The binder covers a surface of a DUF6318 family protein from Janibacter where several strands meet a helix. Tryptophan and isoleucine near the target's C-terminus form a hydrophobic centre, with proline and aspartates on one flank and arginine, lysine, histidine and glutamate on the other.

Target sequence: MPSDLPEAAREETKEGAAAFGKYYFIQFGEATRTGDTSTIEMLDSADCPVCRDGVENINEDTQKGWTRSKNPYSVTDVQATKRPDEGFKVSMQVKVAAHKRLDSKGQSNGNIKATRYTLTEHVVWVGGKWQIPDWIAT

Starting binder, a nanobody (VHH): QVQLVESGGGLVQSGDSLRLSCTASGRTFSISLLGWYRQAPGKRRELVADIMRSGIADYADSVKGRFTISRDNTKDTVYLQMNSLKPEDTAVYYCNAFVQFEDEHYWGKGTQVTVSS

Here is the predicted structure of the unmutated complex.
């Protein structure tokens, strides 16, 4: 697990699920900013198609040398609910801050408008750590 | 591209049950949500239920406790079990697939459900 994982996320609790779910998506934003997907790939499940699509989208930009001027994601209203079958449902409100896309020379080549959505994640505890097999932005 | 084929509609009496199914084909790994919408005559299309690949489901308030959505990812099929049907449930039911990275919805042709009193 990453060294900056919040202490709460090291526990199999409702609070731990919420902390992990938030951490995952903030790291998704960092991967979007830098093009480095290694952290989010460490955190996701082997069978998570949306995780693969998210990484692929970031890699398409990275192949063009494109990065972002900042990590644009911030979250509020993080709520975790224990599922009757396995793990937790974690929901949060995501704000995507307005920011710039940067080319390989570090120059702006586009503006990304601010937006908001709800993020819903399935978070599971396996082998003493959290994983994320699924998520959706609506 | 995603294609959806519904089945299972029909005419039933109030209080009866009915099970709808919908099979997806094409680029099914990209589907974020599978679900059901319905449209009664003179009304707008409304969400009935949807379900994530992982099984997290959401329901309209009007069907909670009566309808159950499920999906079988090995068959790319979503089911809607409709119990305690009411005349108000009469509508064309449409299968829907949402692919979030495209911001696109794909629709089936719909199946009629008619509930008589």
């Amino acid at each position: 697990m990453p060294s900056d994982l919040p202490e709460a996320a090291r526990e199999e609790t409702k609070e731990g699920a919420a902390a992990f779910g938030k951490y995952y998506f903030i790291q998704f934003g960092e991967a979007t900013r830098t093009g480095d997907t290694s952290t989010i790939e460490m955190l996701d499940s082997a069978d998570c198609p949306v995780c693969r699509d998210g990484v692929e989208n970031i890699n398409e930009d990275t192949q063009k040398g494109w990065t972002r001027s900042k990590n644009p994601y911030s979250v509020t209203d993080v709520q975790a609910t224990k599922r009757p079958d396995e793990g937790f449902k974690v929901s949060m409100q995501v704000k995507v801050a307005a920011h710039k896309r940067l080319d390989s020379k570090g120059q702006s080549n586009g503006n990304i408008k601010a937006t908001r959505y709800t993020l819903t994640e399935h978070v599971v505890w396996v082998g003493g750590k959290w994983q994320i097999p699924d998520w959706i932005a609506t | 591209q995603v294609q959806l084929v519904e089945s299972g509609g029909g005419l039933v009496q109030s209080g009866d049950s009915l099970r709808l199914s919908c099979t997806a084909s094409g680029r099914t790994f990209s589907i974020s949500l599978l679900g059901w919408y319905r449209q009664a005559p003179g009304k707008r299309r409304e969400l009935v239920a949807d379900i994530m690949r992982s099984g997290i489901a959401d329901y309209a308030d009007s069907v909670k406790g009566r309808f159950t959505i499920s999906r079988d990812n090995t068959k790319d099929t979503v089911y809607l079990q409709m119990n305690s049907l009411k005349p108000e449930d009469t509508a064309v039911y449409y299968c829907n697939a949402f692919v979030q990275f495209e911001d696109e919805h794909y629709w089936g042709k719909g199946t009629q459900v008619t509930v008589s009193s």

All structures and binding outcomes described here were predicted by computation, and none was measured in an assay. Residues are numbered sequentially along each chain, not by an antibody scheme. Each trial mutated the parent sequence, meaning the best binder so far, and was compared with it.

## Trial 1: S54E+I56F+Q100Y

In the binder's CDR2, Ser54 hydrogen-bonded to target Arg83 and Asp134, and Ile56 lay against Arg83, Lys89, Thr120 and His122. In CDR3, Gln100 hydrogen-bonded to the target backbone at Trp135 and Ala137. Together the mutations greatly reduced predicted binding, and no reliable pose emerged. Three larger side chains may have crowded the interface, though none could be blamed individually.

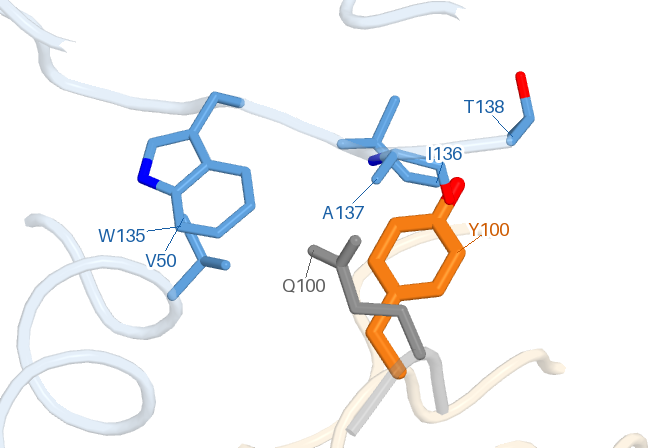
Q100Y overlaid on the parent pose, with the old side chain gray, the new one orange, and target Val50 and Trp135 to Thr138 blue. Throughout, dashed lines are the polar contacts of just the one model drawn; only those that persist from model to model count as bonds in the text.

## Trial 2: L33V

Leu33 in CDR1 rested on target Ile136. With valine there, predicted binding was reduced and the binder's placement became uncertain. Valine is also hydrophobic, but was probably too short to reach Ile136 as well.

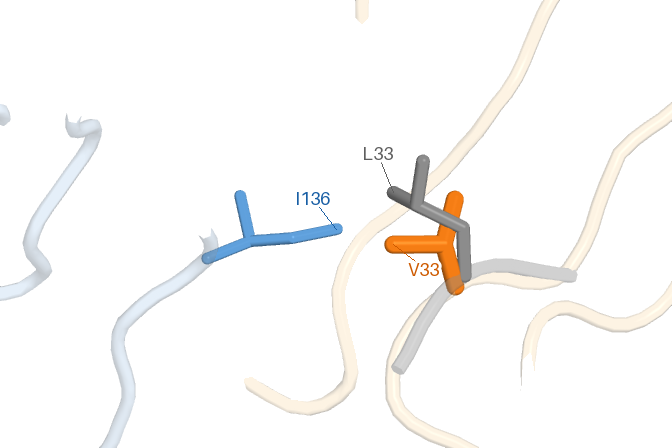
L33V beside target Ile136, overlaid on the parent pose.

## Trial 3: L33G+S54D+G55S

Binder Leu33 touched target Ile136, Ser54 engaged Arg83, His122 and Asp134, and Gly55 only grazed Arg83. Predicted binding was sharply reduced, with no dependable model of the complex. Removing the leucine side chain and placing a carboxylate beside target Asp134 were both plausible causes.

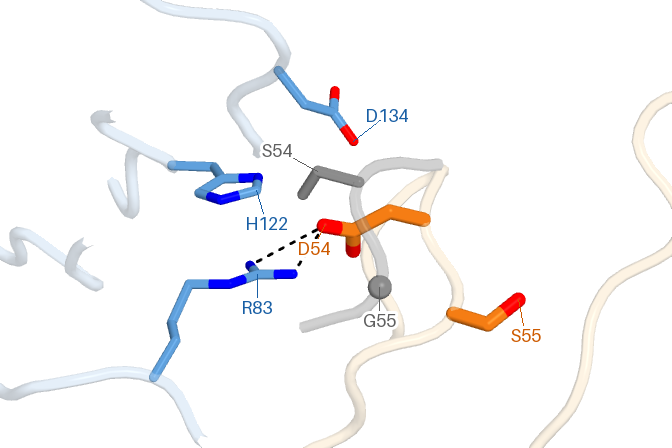
S54D+G55S with target Arg83, His122 and Asp134.

## Trial 4: L33Y

An aromatic ring replaced the binder leucine that met target Ile136. The result was a large reduction in predicted binding, and the variant could not be placed reliably. Taken with valine, this suggested a space fitted to leucine's size and shape.

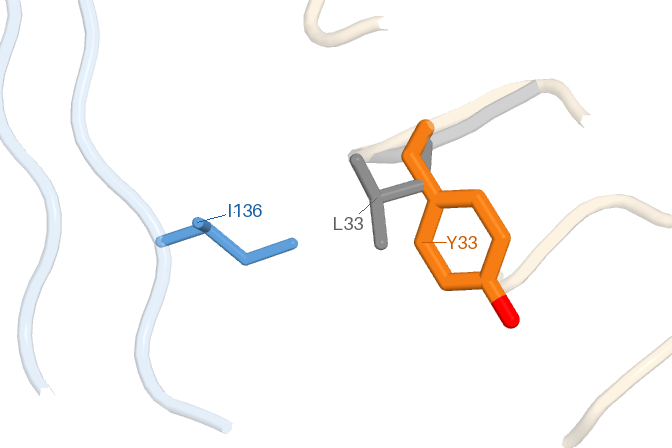
L33Y superimposed on the parent pose, next to target Ile136.

## Trial 5: Q100M

Binder Gln100 lay over target Trp135 and Ile136 while hydrogen-bonding to the backbone of Trp135 and Ala137. Methionine reduced predicted binding and left the pose unresolved. It has similar length but no amide, so the likely cost was those hydrogen bonds.

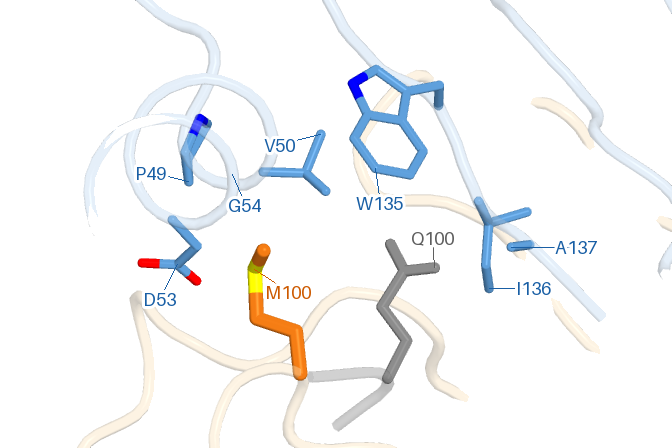
Q100M on the parent pose, with target residues including Trp135, Ile136 and Ala137.

## Trial 6: S32V+S54D+F101R

Binder Ser32 contacted target Ile136, Ser54 bonded to Asp134, and Phe101 spanned Val50, Asp53, Gly54, Asn57 and Trp135 of the target. Predicted binding was greatly reduced, and no trustworthy pose remained. Every variant with an acid at binder position 54 fared badly, consistent with repulsion from Asp134, but each also carried other mutations.

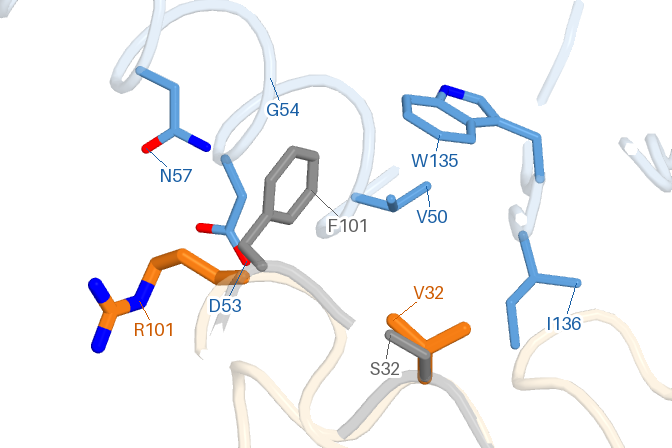
S32V+F101R on the parent pose, with target Val50, Asp53, Gly54, Asn57, Trp135 and Ile136.

## Trial 7: R53Y

Arg53 in CDR2 leaned on target Pro49 and made a backbone hydrogen bond to Asp134. Tyrosine greatly improved predicted binding, and R53Y entered the parent sequence.

Tyr53 kept both interactions and added packing and a hydrogen bond with target Asp47. CDR1 also engaged the helix: binder Phe29 met target Asp53, and Ser30 touched Pro49 and hydrogen-bonded to the same aspartate. Binder Ile56 lost its contact with target Thr120. Aromatic rings sit well against proline, and this one may have settled both loops onto the helical flank.

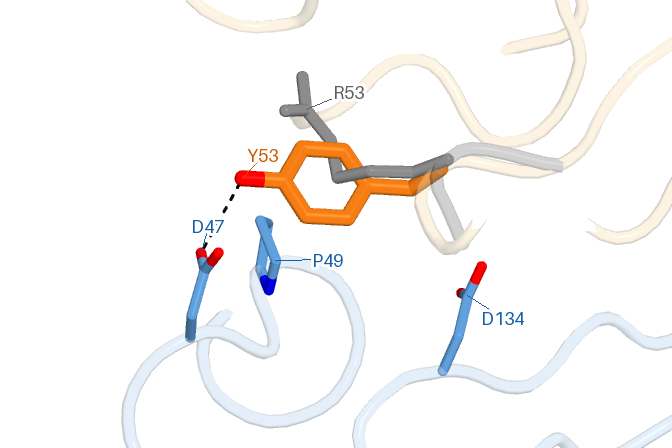
R53Y with target Asp47, Pro49 and Asp134.

## Trial 8: I56T

Binder Ile56 now sat among target Arg83, Lys89 and His122. On changing it to threonine, predicted binding was strongly reduced and the pose became unreliable. Arginine and lysine have hydrocarbon stems beneath their charged tips, which a smaller, more polar residue probably covered poorly.

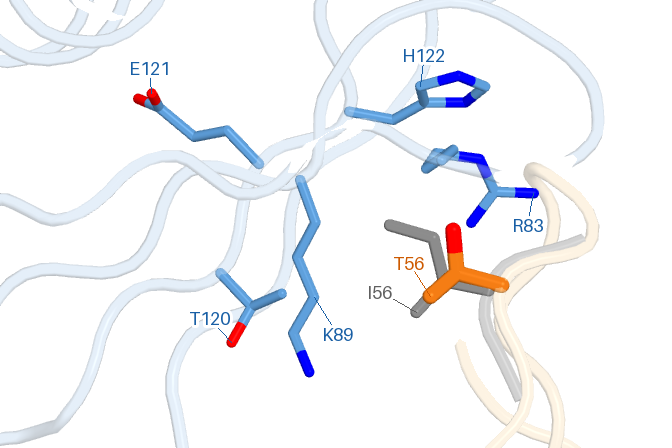
I56T overlaid on the parent pose, with target Arg83, Lys89 and Thr120 to His122.

## Trial 9: M52N

Met52 in CDR2 stretched across target Asp134, Trp135 and Ile136. Asparagine brought a large reduction in predicted binding, with no well-defined complex. A short polar amide was presumably a poor substitute for a flexible nonpolar chain over the hydrophobic centre.

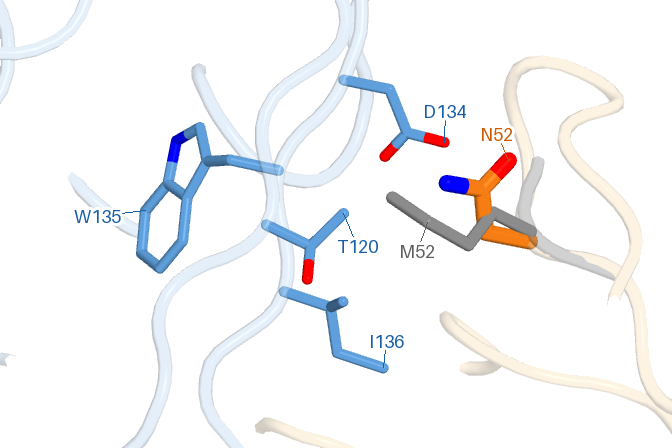
M52N on the parent pose, near target Thr120, Asp134, Trp135 and Ile136.

## Trial 10: S30G

Binder Ser30 touched target Pro49 and hydrogen-bonded to target Asp53 through both backbone and side chain. Predicted binding was greatly reduced by glycine, and no convincing pose was found. Loss of the hydroxyl, a looser CDR1, or both could account for this.

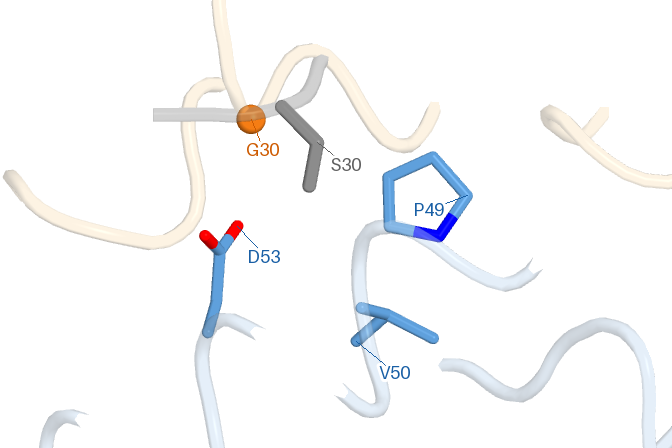
S30G superimposed on the parent pose, with target Pro49, Val50 and Asp53.

## Trial 11: E104K

Glu104 in CDR3 had no persistent contact with the target. Reversing its charge improved predicted binding, so E104K joined R53Y in the parent sequence. Lys104 made no lasting contact either, leaving the gain unexplained by contacts. Longer-range attraction to the target's acidic residues was one possibility.

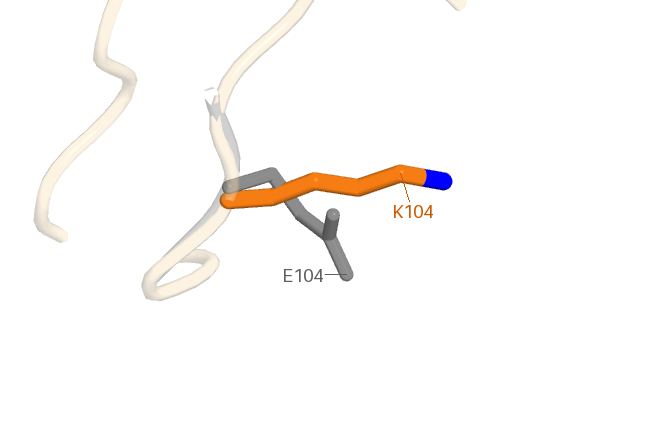
E104K, with no target residue near enough to be drawn.

## Trial 12: I56L

Binder Ile56, lying against target Arg83, Lys89 and His122, was exchanged for its isomer. Predicted binding was reduced. Leu56 touched the same three residues, so the contacts offered no explanation, although different branching may have altered the fit.

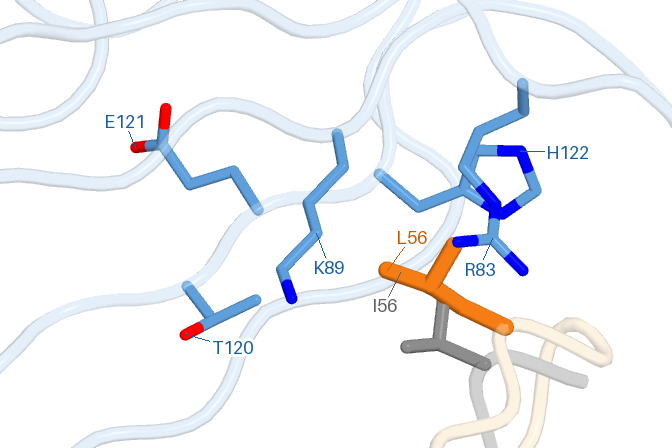
I56L with target Arg83, Lys89 and Thr120 to His122.

## Trial 13: Y53D

Binder Tyr53 lay against target Asp47 and Pro49, hydrogen-bonding to Asp47 and, through the backbone, to Asp134. Aspartate sharply reduced predicted binding and gave no reliable pose. It removed the ring and probably brought a negative charge too close to two target aspartates.

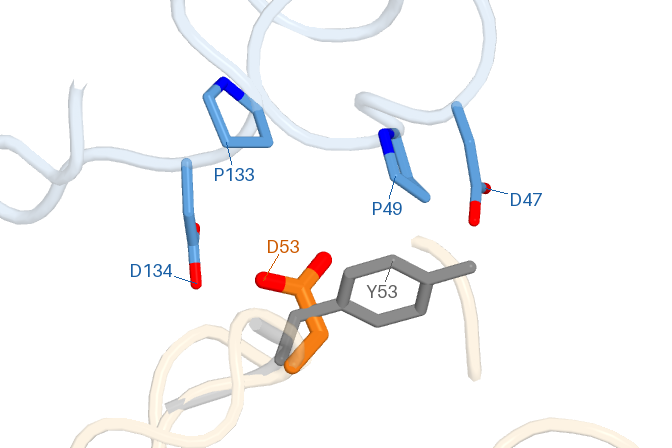
Y53D on the parent pose, with target Asp47, Pro49, Pro133 and Asp134.

## Trial 14: F29H+Y53V+F98M

Three binder aromatics changed: Phe29 had touched target Asp53, Tyr53 had engaged Asp47, Pro49 and Asp134, and Phe98 had rested on Ile136. A large reduction in predicted binding followed, and the binder's position was uncertain. Losing the tyrosine was a likely contributor given the other trials at that position, but its share was not isolated.

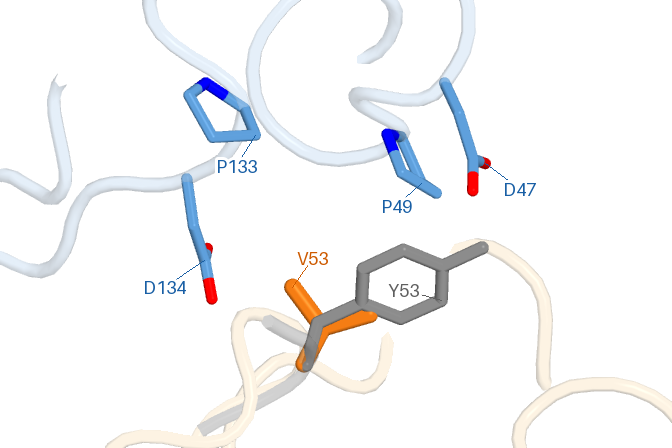
Y53V overlaid on the parent pose, with target Asp47, Pro49, Pro133 and Asp134.

## Trial 15: I56L+A57T+F101L

Binder Ile56 contacted target Arg83, Lys89 and His122, Ala57 had no regular partner, and Phe101 covered part of the target helix and Trp135. Predicted binding improved, and all three mutations were kept.

Leu56 retained the isoleucine's partners. Thr57 made backbone hydrogen bonds to target Arg83 and Glu86, and also packed against Glu86 and bonded to it through its side chain. Binder Asp58 gained salt bridges to Arg83 and Lys89, and Ser54 reached target Pro133. On the helix, Leu101 touched only target Asp53, which lost its contact with binder Phe29 and its hydrogen bonds to Ser30.

Because I56L alone had reduced predicted binding, the gain presumably depended on A57T, F101L or the combination. The new polar network pointed to Thr57, but it was never tested alone.

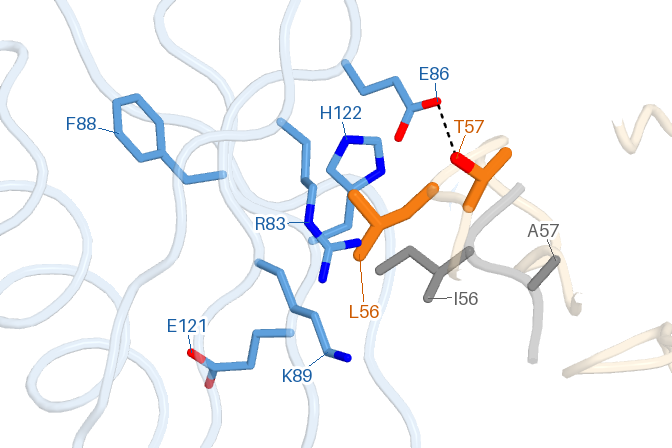
I56L+A57T with target Arg83, Glu86, Phe88, Lys89, Glu121 and His122.

## The final design and what the target favors

The best design was R53Y+I56L+A57T+F101L+E104K, whose predicted binding was greatly improved over the start.

Final sequence: QVQLVESGGGLVQSGDSLRLSCTASGRTFSISLLGWYRQAPGKRRELVADIMYSGLTDYADSVKGRFTISRDNTKDTVYLQMNSLKPEDTAVYYCNAFVQLEDKHYWGKGTQVTVSS

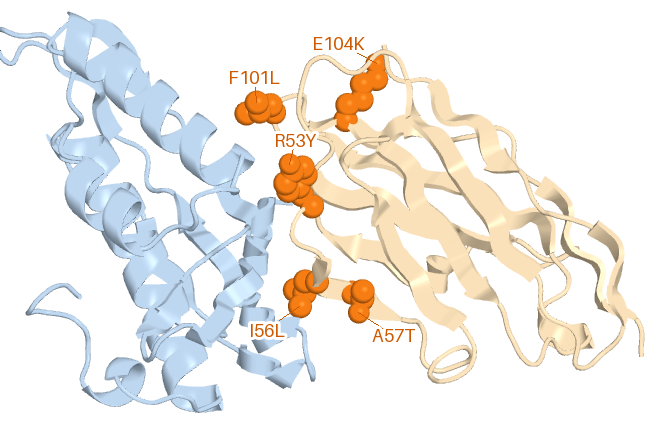
The whole final complex, with the target pale blue, the binder pale orange and side chains that differ from the start as orange spheres.

At the centre, the predictions favored close, largely nonpolar packing around target Ile136, supplied by binder Ser32, Leu33, Met52 and Phe98. Single mutations supported leucine at 33 and methionine at 52, along with glutamine at 100 to hydrogen-bond to the adjoining target backbone.

On the helical flank, they favored tyrosine at binder position 53 against target Pro49, and serine over glycine at 30. The hydrogen bonds these residues had made to target Asp47 and Asp53 were absent from the final model, whereas their packing on Pro49 persisted.

On the charged flank, the best model had a small hydroxyl residue at binder position 54 bonding to target His122 and Asp134, an aliphatic residue at 56, threonine at 57 facing Glu86, and aspartate at 58 pairing with Arg83 and Lys89. Outside the contact surface, lysine was preferred to glutamate at 104.

The predictions argued against shrinking or enlarging binder Leu33, putting short polar residues at 52 or 56, removing the amide at 100, and placing aspartate at 53. Acids at 54 also looked unfavorable, though that evidence came only from combined mutations.